Designing a minibinder for a Phaeodactylibacter protein

The target is a T9SS type A sorting domain-containing protein from Phaeodactylibacter xiamenensis, or possibly one domain of it. Its site is mostly a face of beta strands, offering valines, accessible backbone groups and two positively charged side chains.

Target sequence: MPTSTAEEEQAEASATAFPNPFQERFSLSLRPGWLPVDAWLEVYDAVGRRVRRQPLRAGVNSVELSRQPGGVYVWRVVQRGQVLGVGKIVKW

Starting binder, 63 residues: DFFFFNRKMLLFLIRIFLANPSAGSFNGITREELAEIIRDYAREGGLDAEEAERFLRLLERRR

Initially, binder Phe5, Met9, Phe12 and Leu13 cover a patch around target Val74, Val83 and Val86. Binder Asn27 hydrogen-bonds to the target's backbone, while binder Gly28, Ile29 and Glu33 gather around target Lys88.

None of these binders was made or assayed, so all structures and outcomes are predictions. Each trial mutates the best design so far, called the parent.

Q: What does p.Asn6Asp/p.Ile16Gln do?

A: Predicted binding is greatly improved, and this becomes the parent. Binder Asn6 only grazes target Arg76, whereas Asp6 forms a salt bridge with it. In the binder's first helix, position 16 trades faint contact with target Gln10 and Ala11 for faint contact with Ala13. The charge pair is the likelier cause, though neither mutation is tested alone.

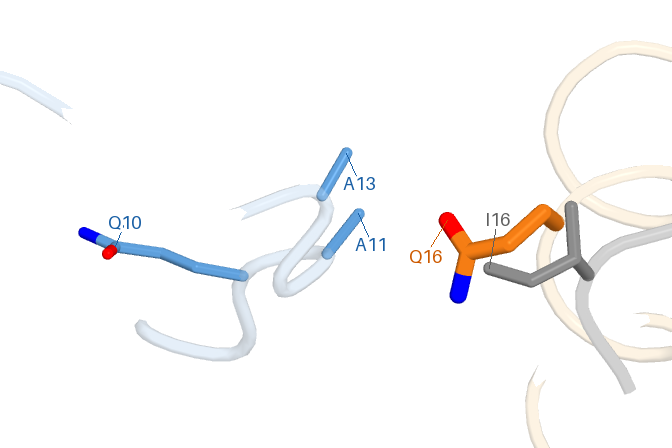
Binder p.Ile16Gln, old side chain gray and new orange, with target Gln10, Ala11 and Ala13 in blue. Dashes in these pictures mark polar contacts in a single prediction; only those that persist from model to model count as bonds in the text.

Q: How does p.Phe4His/p.Lys8Ala/p.Leu10Ile/p.Phe12Tyr fare?

A: It is superior by the score and is carried forward. Binder Tyr12 keeps the ring against target Val83 through Val86 and adds a hydrogen bond to the Leu84 backbone. However, His4 leaves target Tyr44 and Gly48, Ala8 loses a hydrogen bond to target Gly81, and position 10 stays off the interface. No single mutation can be credited.

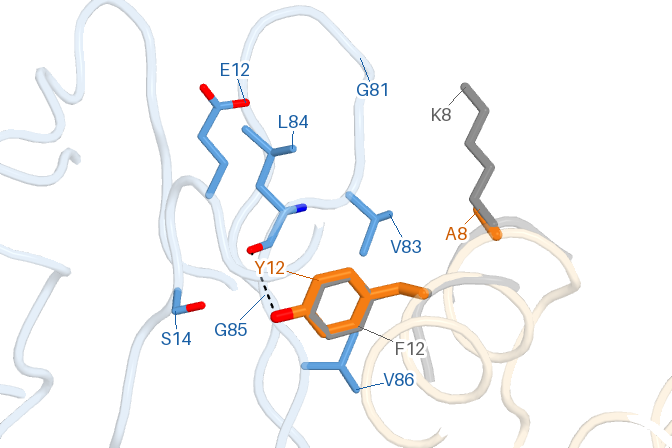
Binder p.Phe12Tyr and p.Lys8Ala with target Gly81 and Val83 through Val86.

Q: What about p.Phe3Met/p.Arg15Lys/p.Ile29Ala?

A: Predicted binding is sharply reduced, so the parent stays. The variant cannot be placed reliably. In the parent, Phe3 rests on target Ala46 and Val74, Ile29 lies against target Gly87 and Lys88, and Arg15 merely brushes target Val83. Altering two hydrophobic loop anchors together plausibly costs too much packing.

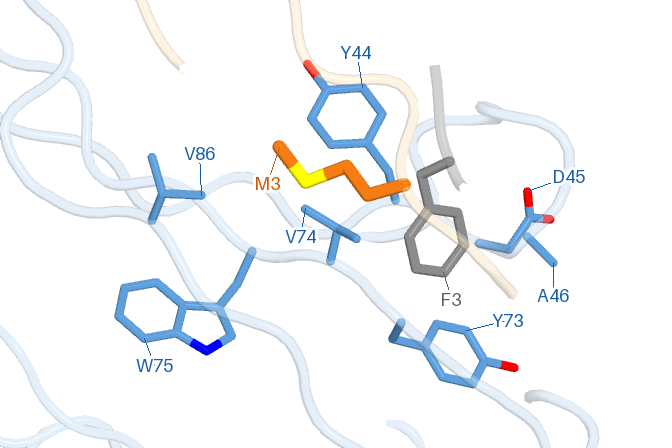
Binder p.Phe3Met, overlaid on the parent's pose, with target Ala46 and Val74.

Q: What follows from p.Tyr12Phe/p.Asn20Arg?

A: Predicted binding is essentially unchanged, and neither mutation is kept. Binder Phe12 packs like tyrosine without the hydrogen bond to target Leu84, suggesting that the ring matters more than the hydroxyl. Neither residue at position 20 makes lasting contact.

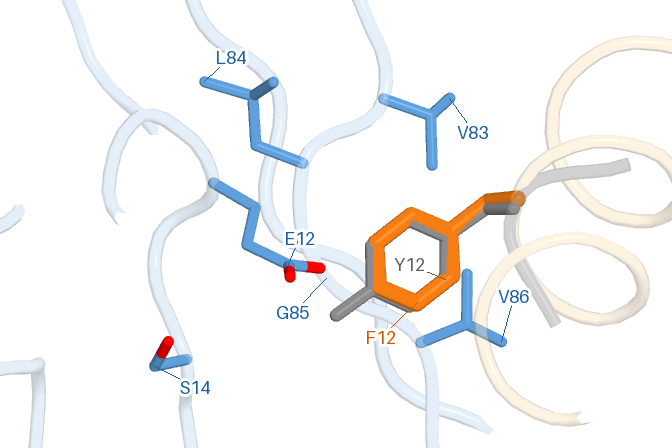
Binder p.Tyr12Phe with target Val83 through Val86.

Q: And p.Tyr12Phe/p.Asn20Phe/p.Ile29Phe/p.Ala49Arg?

A: This variant is far inferior by the score and is dropped. Binder Phe20 newly reaches target Ala6, Glu9 and Gln10, and Phe29 adds target Val74 and Val86. Phe12 loses target Val83 and the Leu84 hydrogen bond, while position 49 remains uninvolved. Since Phe12 is tolerated in the previous trial, the other mutations are more suspect. Their added bulk may fit poorly despite touching more surface.

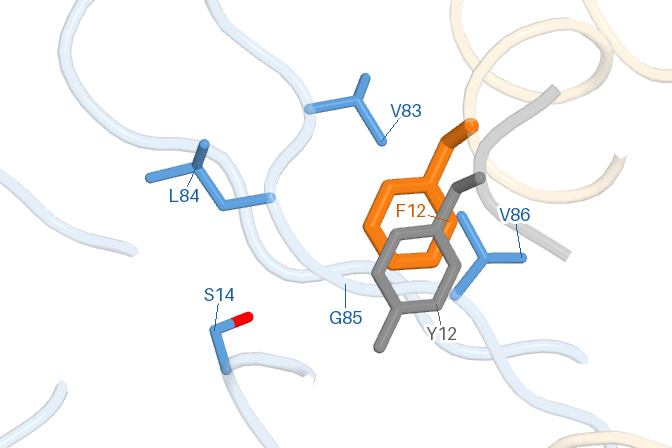
Binder p.Tyr12Phe with target Ser14 and Val83 through Val86.

Q: What does p.Asp1Gln/p.Leu18Val/p.Arg63Gln do?

A: It is about level by the score, and the parent stands. The binder's two ends and helical position 18 have no persistent target contact before or after.

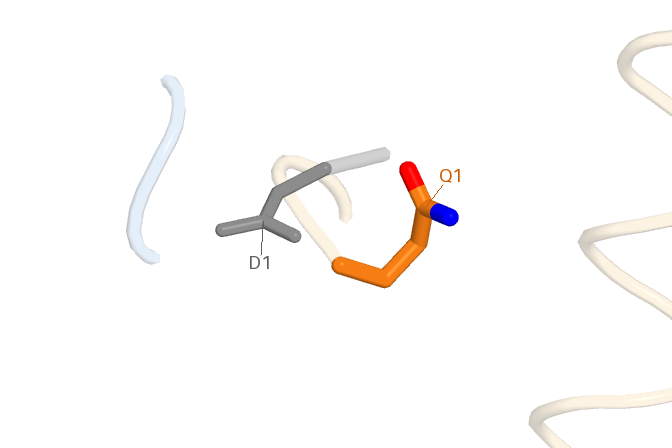
Binder p.Asp1Gln, with no target residue near enough to draw.

Q: How does p.Leu18Val/p.Glu32Arg/p.Arg63Gln compare?

A: Predicted binding is about unchanged, so nothing is adopted. None of these positions engages the target, which may explain why even a charge reversal in the binder's second helix is tolerated.

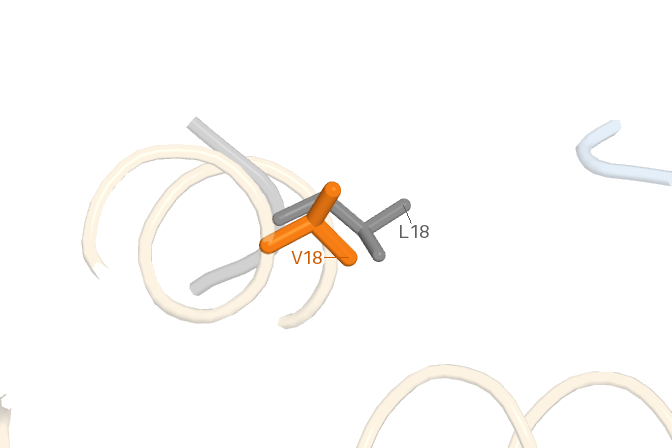
Binder p.Leu18Val, with no target residue in drawing range.

Q: What about p.Phe5Leu/p.Ile14Val/p.Leu18Val?

A: Predicted binding is improved, giving a new parent. Binder Leu5 keeps target Val74 but releases Val86, and positions 14 and 18 stay off the interface. Binder Phe3 gains target Lys88, His4 gains target Gly48 and a backbone hydrogen bond with Ala46, and binder Ala8 and Met9 lose target Val83. The smaller leucine may let its loop settle closer, although its effect is not isolated.

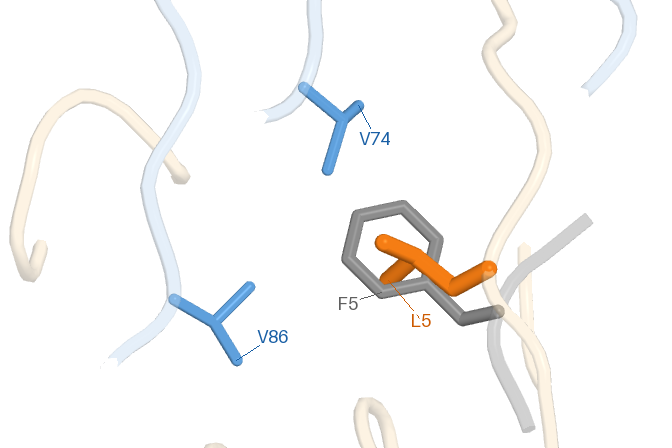
Binder p.Phe5Leu with target Val74 and Val86.

Q: What comes of p.Phe2Met/p.Leu13Tyr?

A: The pair is far inferior by the score and is discarded. Position 2 still just skims target Ala46. Binder Tyr13 keeps target Val86 and adds a hydrogen bond to its backbone, and Met9 gains target Tyr44 and Val74. Yet Tyr12 loses its bond to target Leu84, and Ile29 leaves target Gly87. The larger ring may disturb neighboring packing.

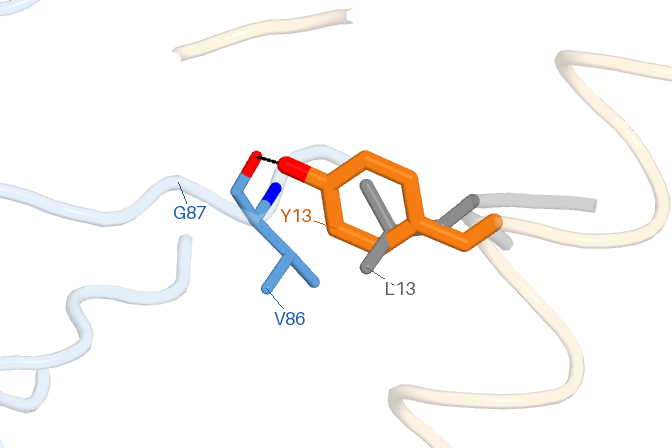
Binder p.Leu13Tyr with target Val86 and Gly87.

Q: How does p.Leu5Ser/p.Met9Asn/p.Gln16Ser/p.Asn27His fare?

A: Predicted binding is greatly reduced, with no dependable pose, and the parent remains. Small polar residues replace binder Leu5 and Met9, which cover target Val74, Arg76 and Val86. Histidine may also fail to reproduce Asn27's hydrogen bonds to the backbone of target Ala15 and Val86. Either loss could matter, whereas Gln16 has only a glancing contact to lose.

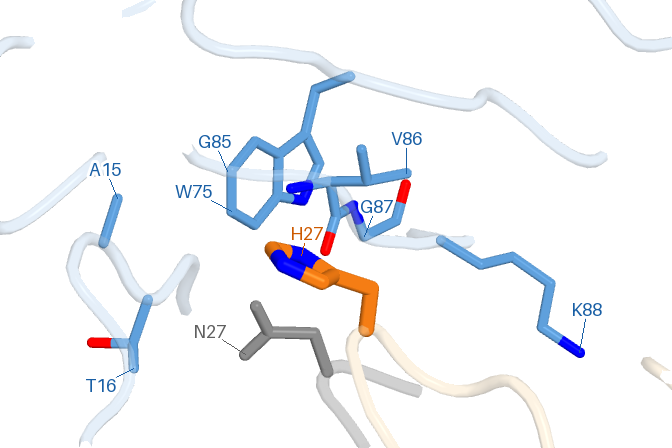
Binder p.Asn27His, overlaid on the parent's pose, with target Ala15, Trp75, Val86 and Lys88.

Q: And p.Phe26Val/p.Leu47Met/p.Asp48Pro?

A: The variant roughly ties by the score and is not kept. Binder position 26 gives up a marginal contact with target Val86, while 47 and 48 remain uninvolved. Met9 gains target Tyr44 and Asn27 loses its bond to target Ala15, changes that may be minor or offsetting.

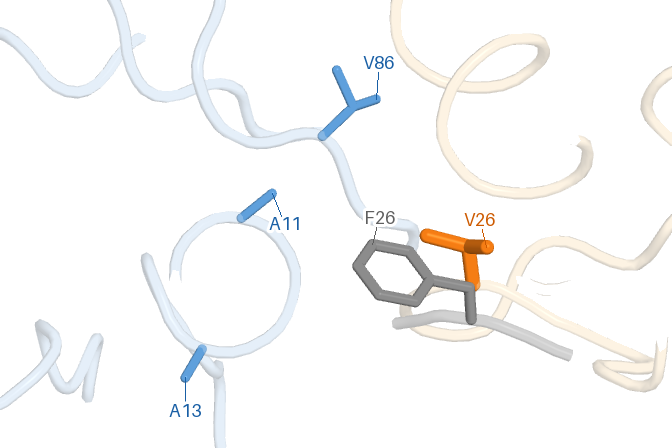
Binder p.Phe26Val with target Ala11, Ala13 and Val86.

Q: What does p.Asp1Ser/p.His4Arg/p.Tyr12Phe do?

A: It is superior by the score and becomes the parent. Binder Arg4 retains the backbone bond with target Ala46 and shifts its packing from target Gly48 to Val47. Phe12 keeps its packing without the hydrogen bond, and position 1 has no stable contact either way. These contacts do not clearly explain the gain.

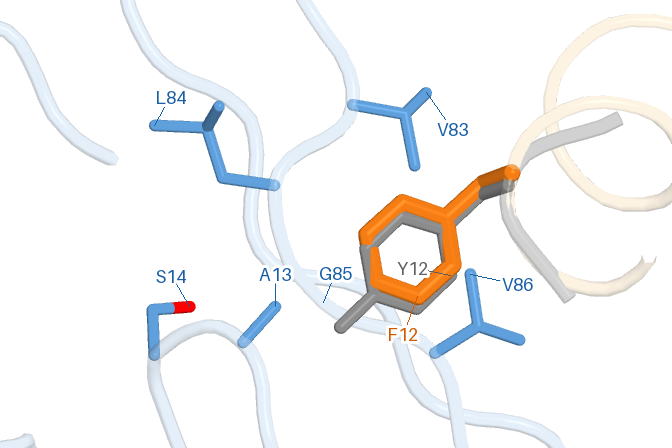
Binder p.Tyr12Phe with target Ala13, Ser14 and Val83 through Val86.

Q: What follows from p.Ser1Asp/p.Arg4Phe/p.Val14Ile/p.Val18Thr?

A: Predicted binding is reduced, and the parent holds. Binder Asp1 now touches target Val72. Phe4 moves from target Val47 to Tyr44 and Gly48 and loses the Ala46 backbone bond, while binder Phe3 also leaves that alanine. With positions 14 and 18 still out of contact, a rearranged loop is a plausible cause.

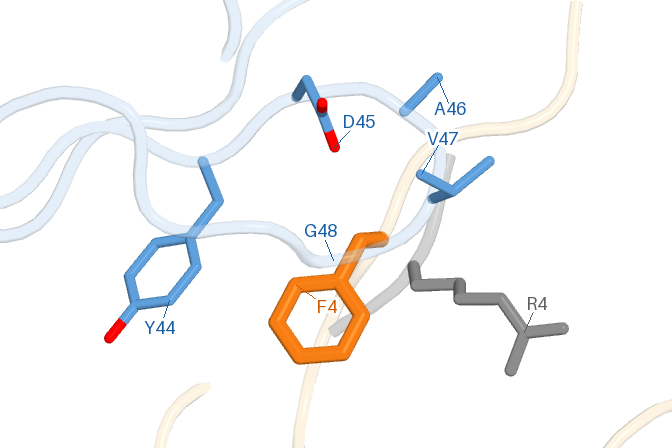
Binder p.Arg4Phe with target Tyr44 through Gly48.

Q: What about p.Met9Asp/p.Gly28Tyr?

A: Far inferior by the score, it is set aside, and no reliable pose emerges. Binder Asp9 puts a charge where methionine lies against target Arg76 and Val86. Tyr28 adds bulk where glycine's backbone bonds to target Lys88. Either could disrupt the fit.

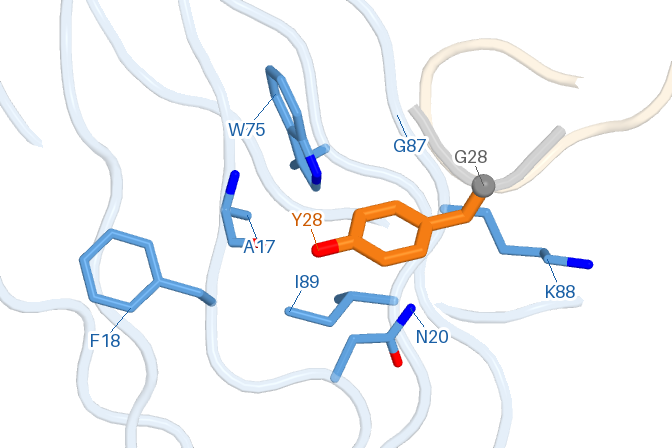
Binder p.Gly28Tyr, overlaid on the parent's pose, with target Phe18, Trp75 and Lys88.

Q: How does p.Arg4His/p.Phe12Tyr compare?

A: Predicted binding is practically unchanged, and the parent stays. Binder His4 keeps target Ala46 and Val47 and adds Gly48, while Tyr12 regains its bond to target Leu84. Because undoing these two mutations costs little, Ser1 may underlie the earlier gain, though no contact shows why.

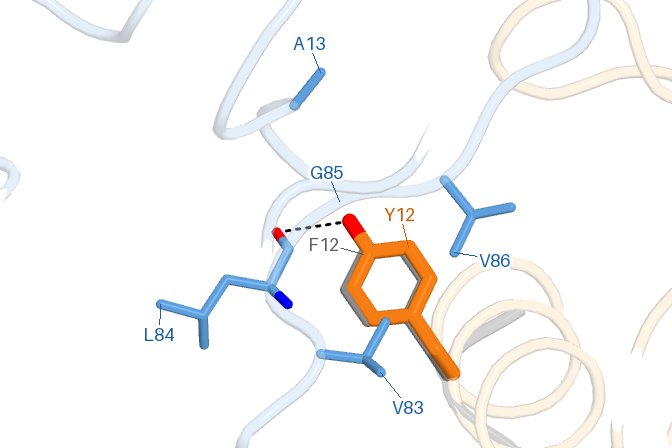
Binder p.Phe12Tyr with target Ala13 and Val83 through Val86.

Q: What comes of p.Phe3Ile/p.Phe12Leu/p.Glu33Trp?

A: Predicted binding is strongly reduced, and the mutations are rejected. Binder Trp33 replaces the salt bridge to target Lys88 with packing, and Leu12 trades target Val86 for Ala11. Ile3 loses target Lys88 but bonds to the Ala46 backbone, while the pose shifts and binder Arg4 leaves target Ala46 and Val47. Both the lost charge pair and the missing phenyl rings may contribute.

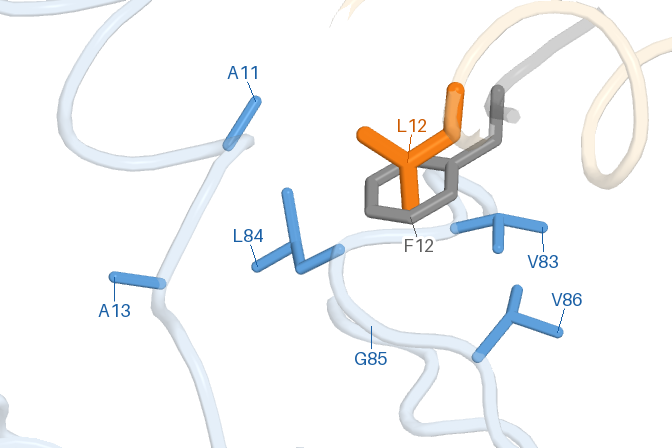
Binder p.Phe12Leu with target Ala11 and Val83 through Val86.

The best design comes from the twelfth trial and is far superior to the start by the score, with a confidently predicted interface. It carries p.Asp1Ser/p.Phe4Arg/p.Phe5Leu/p.Asn6Asp/p.Lys8Ala/p.Leu10Ile/p.Ile14Val/p.Ile16Gln/p.Leu18Val.

Final sequence: SFFRLDRAMILFLVRQFVANPSAGSFNGITREELAEIIRDYAREGGLDAEEAERFLRLLERRR

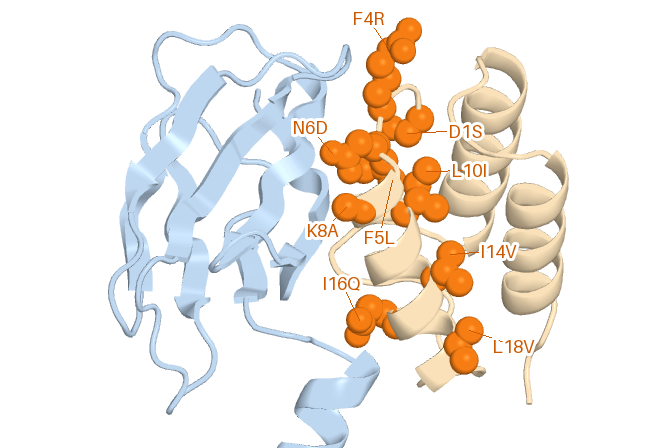
The final complex, target pale blue and binder pale orange, with side chains that differ from the start as orange spheres.

The predictions favor a hydrophobic center flanked by acidic residues. Binder Phe3, Leu5, Met9 and Leu13 cover the surface around target Val74 and Val86, and either Phe or Tyr at position 12 lies along target Val83 through Val86. Binder Asp6 and Glu33 pair with target Arg76 and Lys88, respectively. Backbone bonding completes the fit: Arg or His at binder position 4 meets target Ala46, and the binder's compact Asn27, Gly28 and Ile29 loop meets the strand around target Lys88.

The predictions disfavor variants that make binder positions 5 or 9 polar, enlarge 13 or 28, or replace Phe3, Asn27, Ile29, Glu33 or the ring at 12, although each warning comes from combined mutations. Extra contacts alone are a poor guide, and preserving the existing packing and charge pairs appears to matter more.